Nanobody variants against a 3-hydroxybutyryl-CoA dehydratase

The target was a 3-hydroxybutyryl-CoA dehydratase from Micrococcaceae.

Target sequence: MVMTRTTPSTDEILQIEPAWKDEVHPDWIDVNGHMNIRHYVDLGGHSTDQVCRATGIDDDYRAERRMGVFTAEQHLTYLQEMQLGAPITVHVRTLERSAKVGHMVALIMDRRKDRLACIFETVLVHVNMDTRRGVEFPEDVAAAYDRLVAQDLALNWPAPTCGILGPRAR

Starting nanobody, numbered sequentially along the chain: QLQLVESGGGLVQAGGSMRLSCAASGSISGYAMGWHRQAPGKQRELVAAIYNGATAYDDSVKGRFTISRDNTKNTVYLQMNSLKVEDTAVYYCARLIGTGPDLDYWGQGTQVTVSS

Modelled complex:
């Protein structure tokens, strides 16, 4: 068992303002009565995209500066099944970065049961869209990102990482 | 092995100022660094953190305390102004990661005592 796998409490997670709000839609439920796991991936992606937009990586950034983020790696831990119609909030921790790589964890909450349903951990690579190669975060985006990391460091509980992702992993 | 050694603590009157230093035995460049404190009978709490040029502070110290770093000296500082009796605690330096304090290192601590 890895110490970084400790699951945070609901009260701890709710210290973070949600980056995304949603609801379990009927179209998400498969023929077996279970939520298709791709929707957890979508929830994690939407929420981490909102964080990226907050650093300045929005539609204008992509169109005018010709840069963006691509997913390099993800790790998902499914803890609880969510029921049809359950309200959802997704809370993002911004963990660290290198010159070209960001590391985040999205905590997907079932707000009917008030329980953590899924841990979505992602590694994002900043790329030049014309060359398709990794490039350094521009100074303004890096500064905005670092402010989010500093705020995140003020939380008094460890983010539930898998232990093998991130710019310093391996 | 990285070692962190705090210094600069002592006795000061309320309203006074004090500067704490944290000397690291190795490079702290690229790492988040933080100051924590522990008052008698209380849990250790984060006071200030620094990551690259970005800082964050506990609400109880905002506007009074300033964290800074000198990577060429491998040193982290905590400037404490307008000190209050409730700031009395042992202050610890730590290397931080996005998942909280880096369990690799806490310093030994330095006592700050604020008298009324």
């Amino acid at each position: 068992m890895v110490m970084t796998r400790t699951t945070p409490s609901t009260d701890e997670i709710l210290q973070i303002e949600p980056a995304w709000k949603d609801e379990v839609h009927p179209d998400w439920i498969d023929v077996n009565g279970h939520m298709n796991i791709r929707h957890y991936v979508d929830l994690g992606g939407h929420s981490t995209d909102q964080v990226c937009r907050a650093t300045g990586i929005d539609d204008d950034y992509r169109a005018e500066r010709r840069m963006g983020v691509f997913t390099a790696e993800q790790h998902l831990t499914y803890l609880q099944e969510m029921q049809l119609g359950a309200p959802i909030t997704v809370h993002v921790r911004t963990l660290e970065r290198s010159a070209k790589v960001g590391h985040m964890v999205a905590l997907i909450m079932d707000r009917r049961k008030d329980r953590l349903a899924c841990i979505f951990e992602t590694v994002l690579v900043h790329v030049n869209m014309d060359t398709r190669r990794g490039v350094e975060f521009p100074e303004d985006v890096a500064a905005a990102y670092d402010r989010l990391v500093a705020q995140d460091l003020a939380l008094n509980w460890p983010a539930p990482t898998c232990g093998i992702l991130g710019p310093r992993a391996r | 092995q990285l070692q962190l050694v705090e210094s600069g603590g002592g006795l000061v009157q309320a309203g006074g100022s004090m500067r704490l230093s944290c000397a690291a035995s190795g490079s702290i460049s690229g790492y988040a660094m933080g100051w924590h404190r522990q008052a008698p009978g209380k849990q250790r709490e984060l006071v200030a953190a620094i990551y690259n040029g970005a800082t964050a502070y506990d609400d109880s110290v905002k506007g009074r305390f300033t964290i800074s770093r000198d990577n060429t000296k491998n040193t982290v500082y905590l400037q404490m102004n307008s000190l209050k009796v409730e700031d009395t605690a042992v202050y610890y330096c730590a290397r931080l990661i996005g998942t909280g304090p880096d369990l690799d290192y806490w310093g030994q601590g330095t006592q700050v005592t604020v008298s009324s």

All structures and outcomes here were computed from models of the binding interface, and none was measured.

The first mutant put tryptophan in place of Tyr51 in CDR2 of the starting nanobody, the initial reference. Tyr51 lay against target Asp146 and Val149 and hydrogen-bonded to the backbone of target Arg97. Following this replacement, the complex was predicted to be far less stable. The mutant could not be placed reliably on the target, so its contacts were unknown. Tryptophan is larger and lacks the tyrosine hydroxyl, so it probably could not preserve both the fit and the backbone bond.

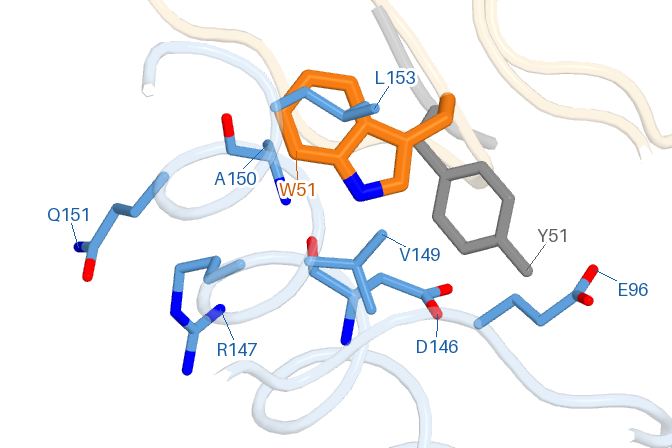
Tryptophan in place of Tyr51, overlaid on the reference pose near target Asp146 and Val149, with the old side chain gray, the new one orange and target residues blue. Here and below, any dashes link polar atoms that lie close in one sampled model; the discussion ignores those that don't recur across predictions.

The next mutant carried serine in place of Ile97, valine in place of Gly98 and aspartate in place of Gly100, all in CDR3. Ile97 had grazed target Leu153, Gly98 had grazed target Leu95, Asp152 and Leu153, and Gly100 had no lasting contact. Introduced into the reference, these replacements produced a large gain in predicted binding, and the mutant became the reference. Val98 rested against target Leu95, Glu96 and Leu153, while Ser97 and Asp100 had no regular partners. Elsewhere, binder Tyr51 met target Glu96, binder Thr99 formed a backbone hydrogen bond to target Thr161, and binder Pro101 met target Pro158, although binder Leu96 lost target Leu153. Covering the target's leucines with valine plausibly helped, but no replacement was tested alone.

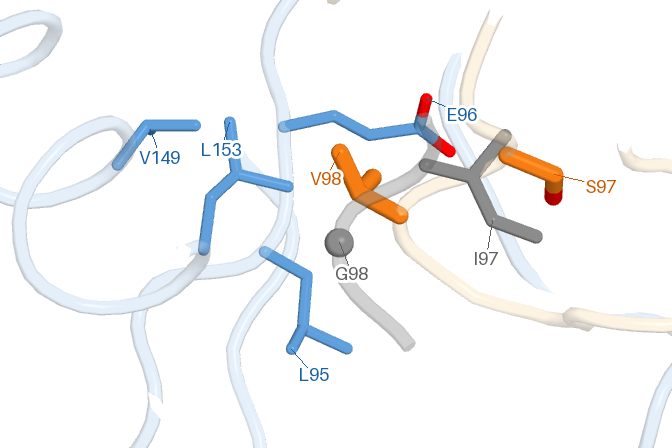
Valine in place of Gly98 and serine in place of Ile97, with target Leu95, Glu96 and Leu153.

Valine was then tried in place of Pro101, the CDR3 residue lying against target Pro158. What this replacement produced was weaker predicted binding, and proline stayed. Val101 only brushed target Arg5 and Pro158, although binder Val98 gained a main-chain hydrogen bond with target Ala159. Proline may have supplied both a close ring-to-ring fit and a useful restraint on the loop.

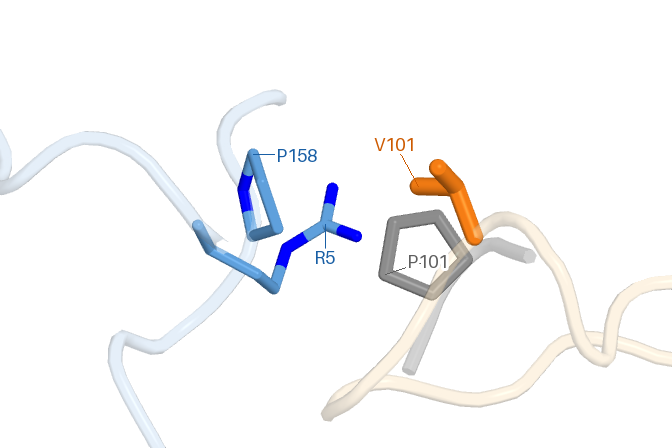
Valine in place of Pro101, with target Arg5 and Pro158.

In CDR2, methionine went in place of Ala49, whose methyl group touched Leu153 on a target helix. Following the replacement, the modelled complex was far less stable, and alanine was kept. No dependable binding arrangement emerged. The likely explanation was that the space beside target Leu153 could not hold a long side chain, even a hydrophobic one.

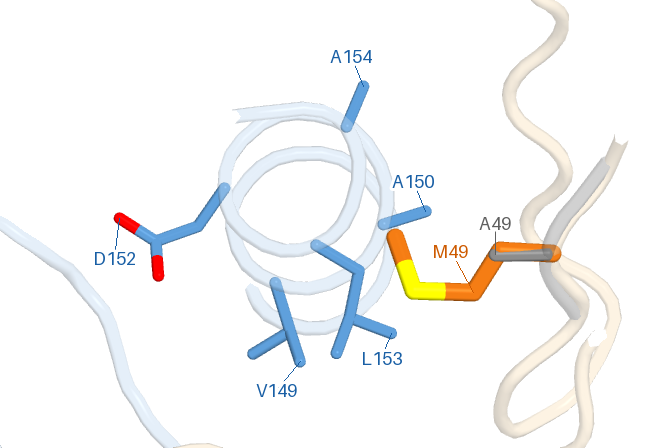
Methionine in place of Ala49, overlaid on the reference pose near target Ala150, Leu153 and Ala154.

Another mutant had tyrosine in place of Val98, which sat in CDR3 against target Leu95, Glu96 and Leu153. Introduced into the reference, it produced a loss in predicted binding and was dropped. Tyr98 touched the same residues and added a main-chain hydrogen bond with target Ala159, so the contacts did not explain the loss. The large ring may simply have fitted less comfortably than valine.

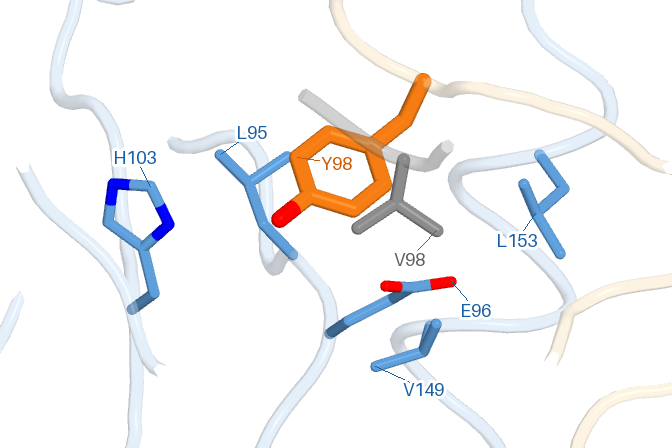
Tyrosine in place of Val98, with target Leu95, Glu96, His103 and Leu153.

Glutamine was put in place of Ser97, a CDR3 residue with no persistent target contact. What this produced was weaker computed binding, so serine remained. Gln97 hydrogen-bonded to target Arg168, while binder Tyr51 lost its contact with target Glu96. The new bond perhaps did not repay that loss and the cost of immobilizing a flexible polar side chain.

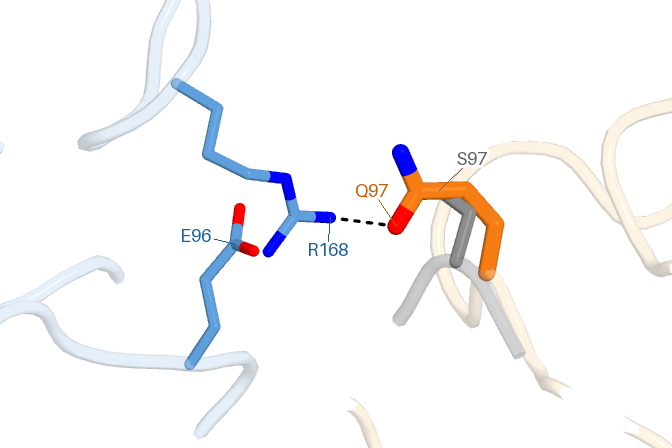
Glutamine in place of Ser97, with target Glu96 and Arg168.

A CDR2 mutant combined phenylalanine in place of Ala49, serine in place of Asn52 and valine in place of Ala54. Ala49 had touched target Leu153, Asn52 had hydrogen-bonded to target Asp146, and Ala54 had rested on target Asp146 and Arg147. Following these replacements, the complex was predicted to be far less stable, and none was kept. The nanobody's position on the target was uncertain. Enlarging both alanines could have crowded the target helix, though the individual effects could not be separated here.

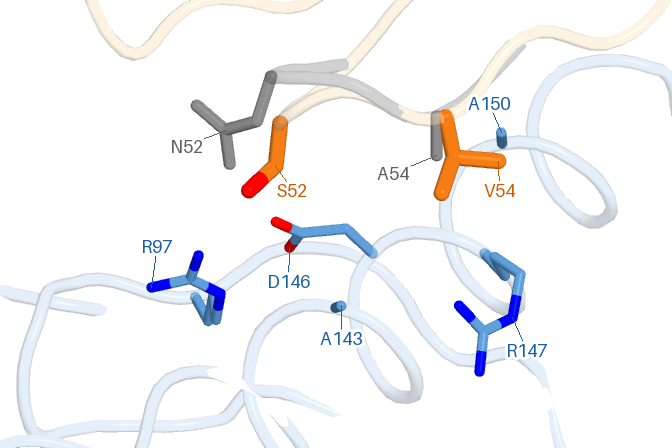
Valine in place of Ala54 and serine in place of Asn52, overlaid on the reference pose near target Asp146, Arg147 and Ala150.

In CDR3, arginine in place of Ser97 was combined with alanine in place of both Val98 and Asp100. Of these, only Val98 had consistently touched the target, at Leu95, Glu96 and Leu153. Introduced together, the replacements produced essentially no net change in predicted binding, and the reference stood. Arg97 formed a salt bridge with target Glu96, Ala98 made only glancing contacts, and Ala100 had no regular partner. The new charge pair may have offset the packing lost with valine.

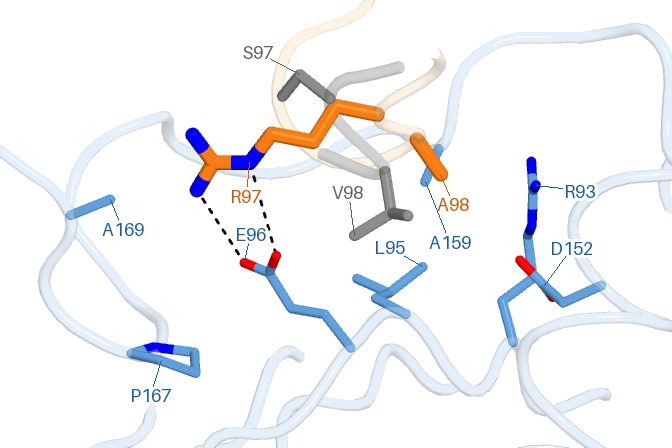
Alanine in place of Val98 and arginine in place of Ser97, with target Leu95, Glu96, Asp152 and Ala159.

Lysine was next placed in CDR2 instead of Ala54, which lay against target Asp146 and Arg147. What it produced was far weaker predicted binding, and it was discarded. The model gave no trustworthy placement for the nanobody. Lysine could in principle pair with target Asp146, but its length probably did not fit so near the helix, and target Arg147 may also have repelled it.

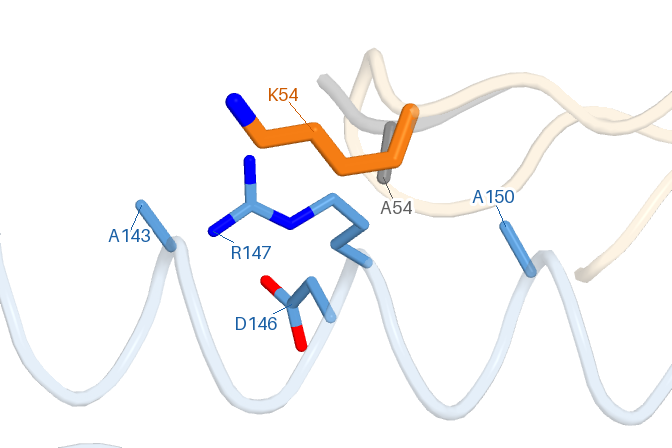
Lysine in place of Ala54, with target Ala143, Asp146, Arg147 and Ala150.

Threonine went in place of Asp104, a CDR3 residue without a sustained target contact. Following this replacement, the modelled complex was more stable, and the mutant became the reference. Thr104 did not engage the target either, but binder Val98 gained a main-chain hydrogen bond with target Ala159. The benefit was presumably indirect, through loop shape or the removal of a negative charge. That bond alone was no guarantee, since it had also appeared in mutants with weaker predicted binding.

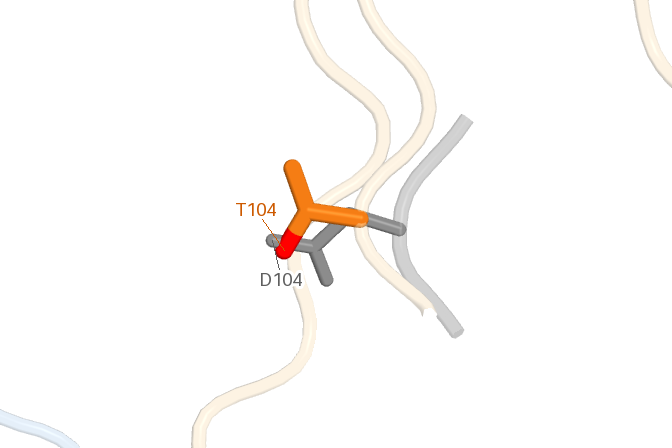
Threonine in place of Asp104, with no target residue near enough to be drawn.

The following mutant carried leucine in place of both Tyr31 in CDR1 and Ala54 in CDR2, with serine in place of Asp100 in CDR3. In this reference, Tyr31 leaned on target Arg168, Ala54 touched target Asp146 and Arg147, and Asp100 formed a salt bridge with target Arg5. Introduced into the reference, the set produced a large loss in predicted binding and was not retained. Its contacts could not be assigned reliably. Crowding at binder position 54 would agree with the lysine result, but losing the aromatic contact or the salt bridge could also have contributed.

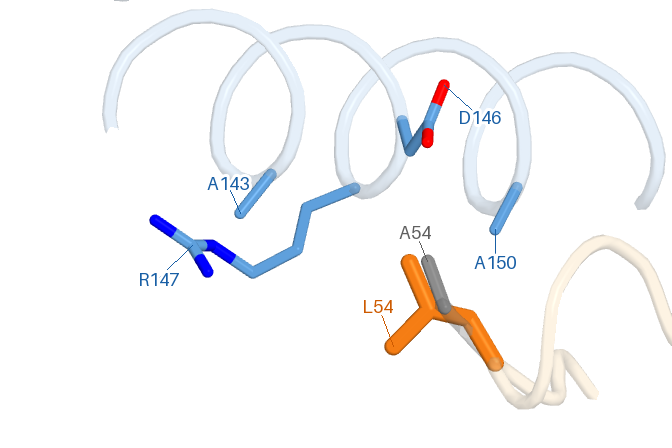
Leucine in place of Ala54, with target Asp146, Arg147 and Ala150.

Histidine was tried in place of Asn52, the CDR2 residue that touched and hydrogen-bonded to target Asp146. What this produced was practically unaltered predicted binding, and asparagine stayed. His52 still lay against target Asp146 but made no hydrogen bond. Either that bond contributed little, or contact with the ring made up for it.

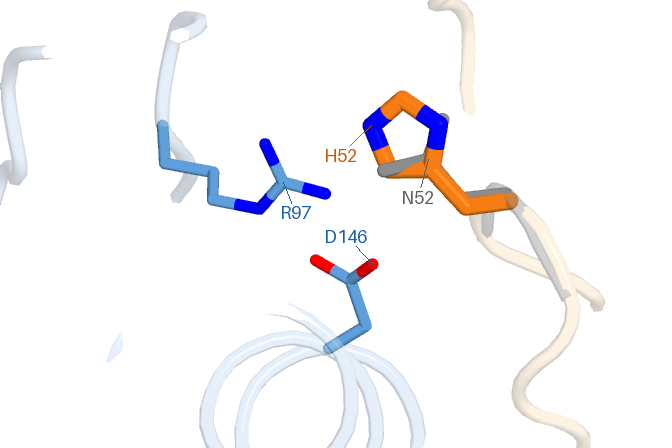
Histidine in place of Asn52, with target Arg97 and Asp146.

Further along CDR2, phenylalanine went in place of Ala56, which touched target Ala150. Following the replacement, the complex was predicted to be more stable, and this mutant became the reference. Phe56 kept the contact with target Ala150 and reached Ala154, one helical turn on. The small side chains of these target alanines probably left an open, nonpolar surface that an aromatic ring could cover.

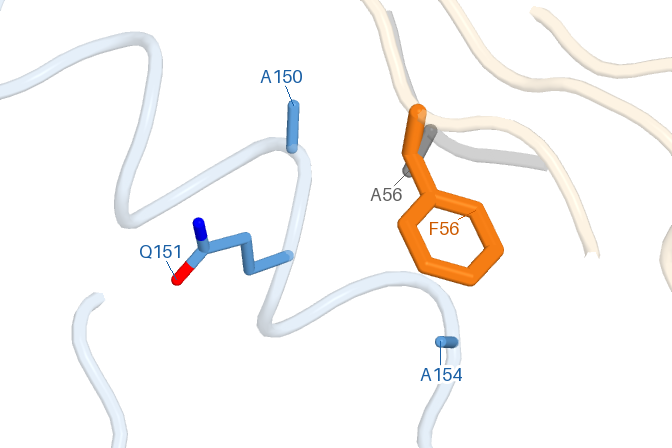
Phenylalanine in place of Ala56, with target Ala150, Gln151 and Ala154.

Valine in place of Ala54 was then tested alone, at the CDR2 position facing target Asp146 and Arg147. Introduced into the reference, it produced a large loss in computed binding, and alanine was retained. Val54 kept those contacts and added target Ala150, but binder Phe56 lost Ala150 and binder Ala49 lost target Leu153. Even this modest extra bulk appeared to wedge the neighboring residues away from the helix.

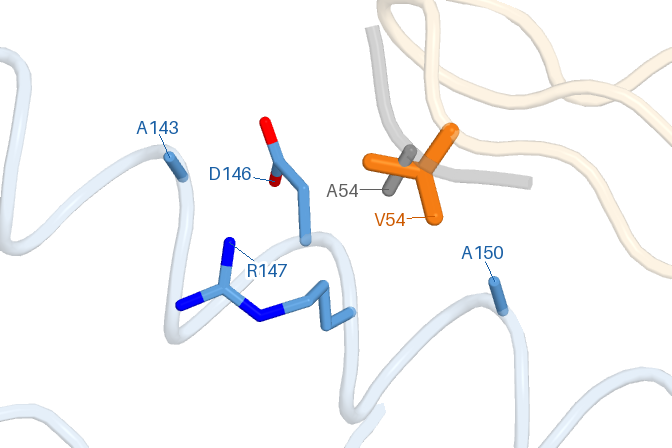
Valine in place of Ala54, with target Ala143, Asp146, Arg147 and Ala150.

In CDR1, valine was put in place of Gly30, which in this reference only skimmed target Glu96. What the replacement produced was far weaker predicted binding, so glycine stayed. Val30 made just a faint contact with target Arg168, and the contacts did not account for so large an effect. Glycine may have allowed a backbone shape that a branched residue could not readily adopt.

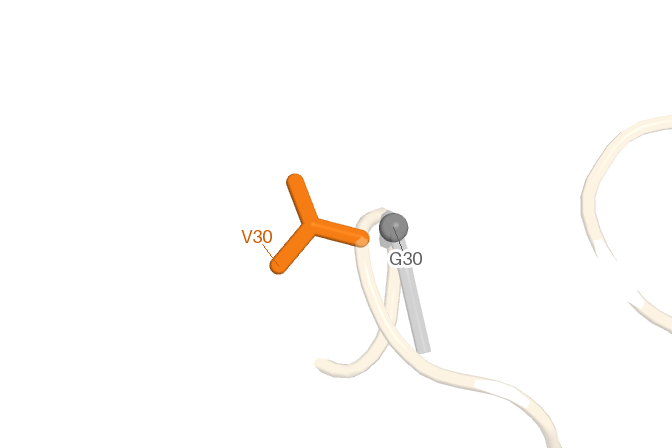
Valine in place of Gly30, with no target residue close enough to be shown.

Tryptophan in place of Tyr51 was tried again, now in the current reference, where this CDR2 tyrosine touched target Glu96, Asp146 and Val149 and bonded to the backbone of target Arg97. Following the replacement, the modelled complex was far less stable, and tyrosine was kept. Trp51 still touched Asp146 and Val149 but hydrogen-bonded to Asp146 instead of Arg97. Binder Ala32 lost its backbone bond to target Glu96, binder Val98 lost its bond with target Ala159, and binder Thr99 left target Thr161. Val98 and Thr99 instead met target Leu95, with Val98 also reaching Glu96. The larger ring seemed to have shifted how all the binding loops sat.

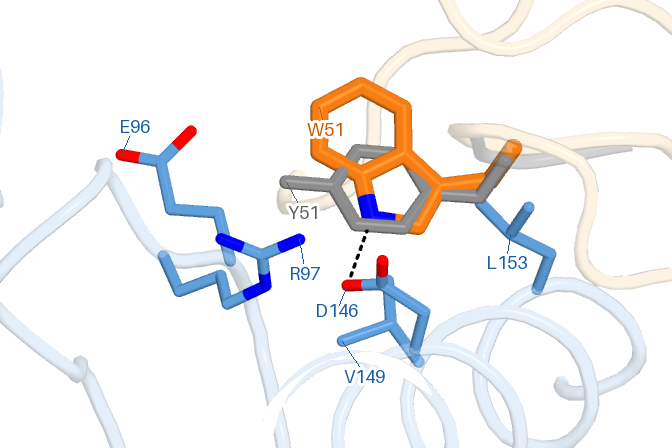
Tryptophan in place of Tyr51, with target Glu96, Arg97, Asp146 and Val149.

Another mutant combined arginine in place of Ala32 in CDR1, serine in place of Phe56 in CDR2 and alanine in place of Val98 in CDR3. Ala32 had touched target Leu153 and made a backbone bond to target Glu96, Phe56 had covered target Ala150 and Ala154, and Val98 had bonded with target Ala159. Introduced into the reference, these replacements produced a large loss in predicted binding and were dropped. No credible bound arrangement was found. Arginine may have been too large and polar beside target Leu153, while the other replacements removed nonpolar surface, but their shares were unresolved.

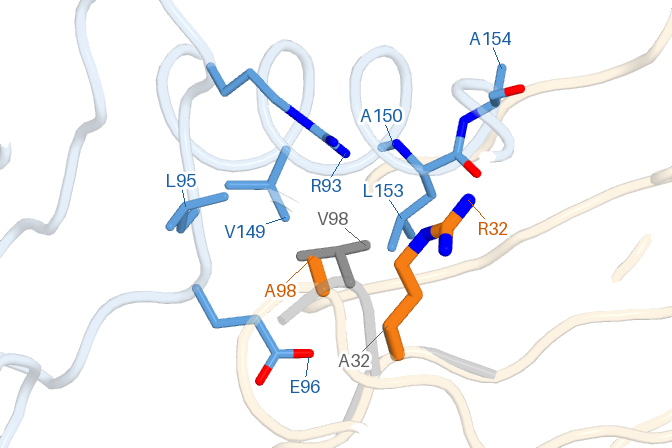
Alanine in place of Val98 and arginine in place of Ala32, overlaid on the reference pose near target Leu95, Glu96 and Leu153.

Glutamine in place of Tyr51 in CDR2 was combined with tryptophan in place of Leu96 and methionine in place of Asp100 in CDR3. Tyr51 had linked target Glu96 and Arg97 with target Asp146 and Val149, Leu96 again touched target Leu153 in this reference, and Asp100 no longer had a regular partner. What the combination produced was far weaker predicted binding, and the reference stood. The modelled placement was too uncertain to yield contacts. Removing the tyrosine ring and crowding target Leu153 were both plausible causes.

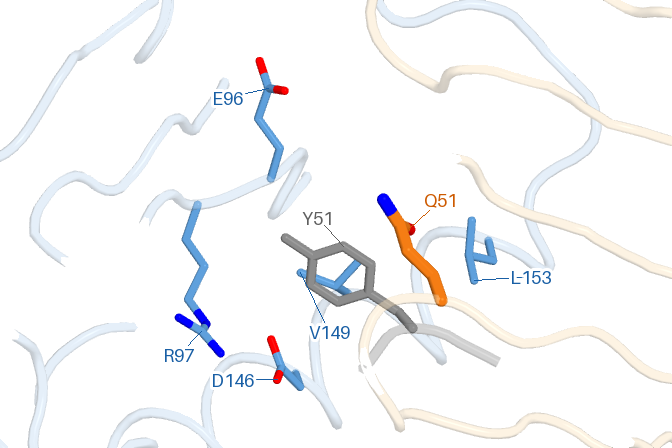
Glutamine in place of Tyr51, with target Glu96, Arg97, Asp146 and Val149.

The best design overall carried phenylalanine in place of Ala56, serine in place of Ile97, valine in place of Gly98, aspartate in place of Gly100 and threonine in place of Asp104. Its interface was modelled with confidence, and its predicted binding was far better than that of the starting nanobody.

Final sequence: QLQLVESGGGLVQAGGSMRLSCAASGSISGYAMGWHRQAPGKQRELVAAIYNGATFYDDSVKGRFTISRDNTKNTVYLQMNSLKVEDTAVYYCARLSVTDPDLTYWGQGTQVTVSS

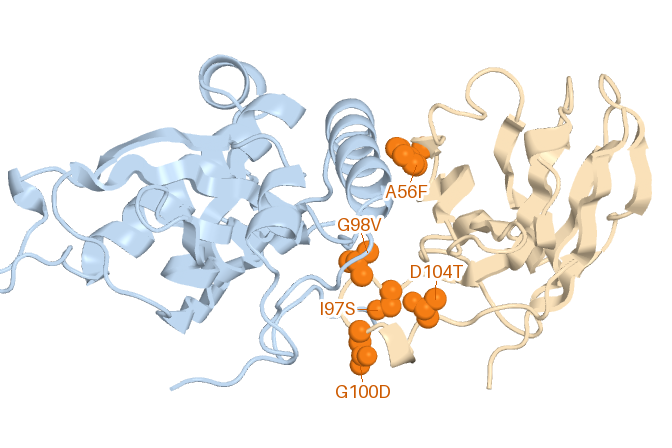
The whole final complex, with the target pale blue, the nanobody pale orange and the side chains that differ from the start as orange spheres.

The predictions favored a binder that fitted closely along the target helix from Asp146 to Ala154 while holding the target loops at Glu96 to Arg97 and Pro158 to Thr161. On the binder, they favored tyrosine at 51 to span helix and loop, alanine at 49 and 54 where space appeared tight, and phenylalanine at 56 over the target's alanines. Binder Ala32 and Leu96 joined Ala49 around target Leu153, and position 52 accepted asparagine or histidine. In CDR3, they preferred valine to tyrosine at 98, proline to valine at 101 and threonine to aspartate at 104, with Thr99 resting on target Thr161.

The predictions disfavored added bulk at binder positions 49 and 54, tryptophan at 51, valine in place of Gly30 and glutamine in place of Ser97. A new hydrogen bond or salt bridge was not enough by itself to improve predicted binding, and a larger side chain was favored where it extended the contact surface without displacing its neighbors.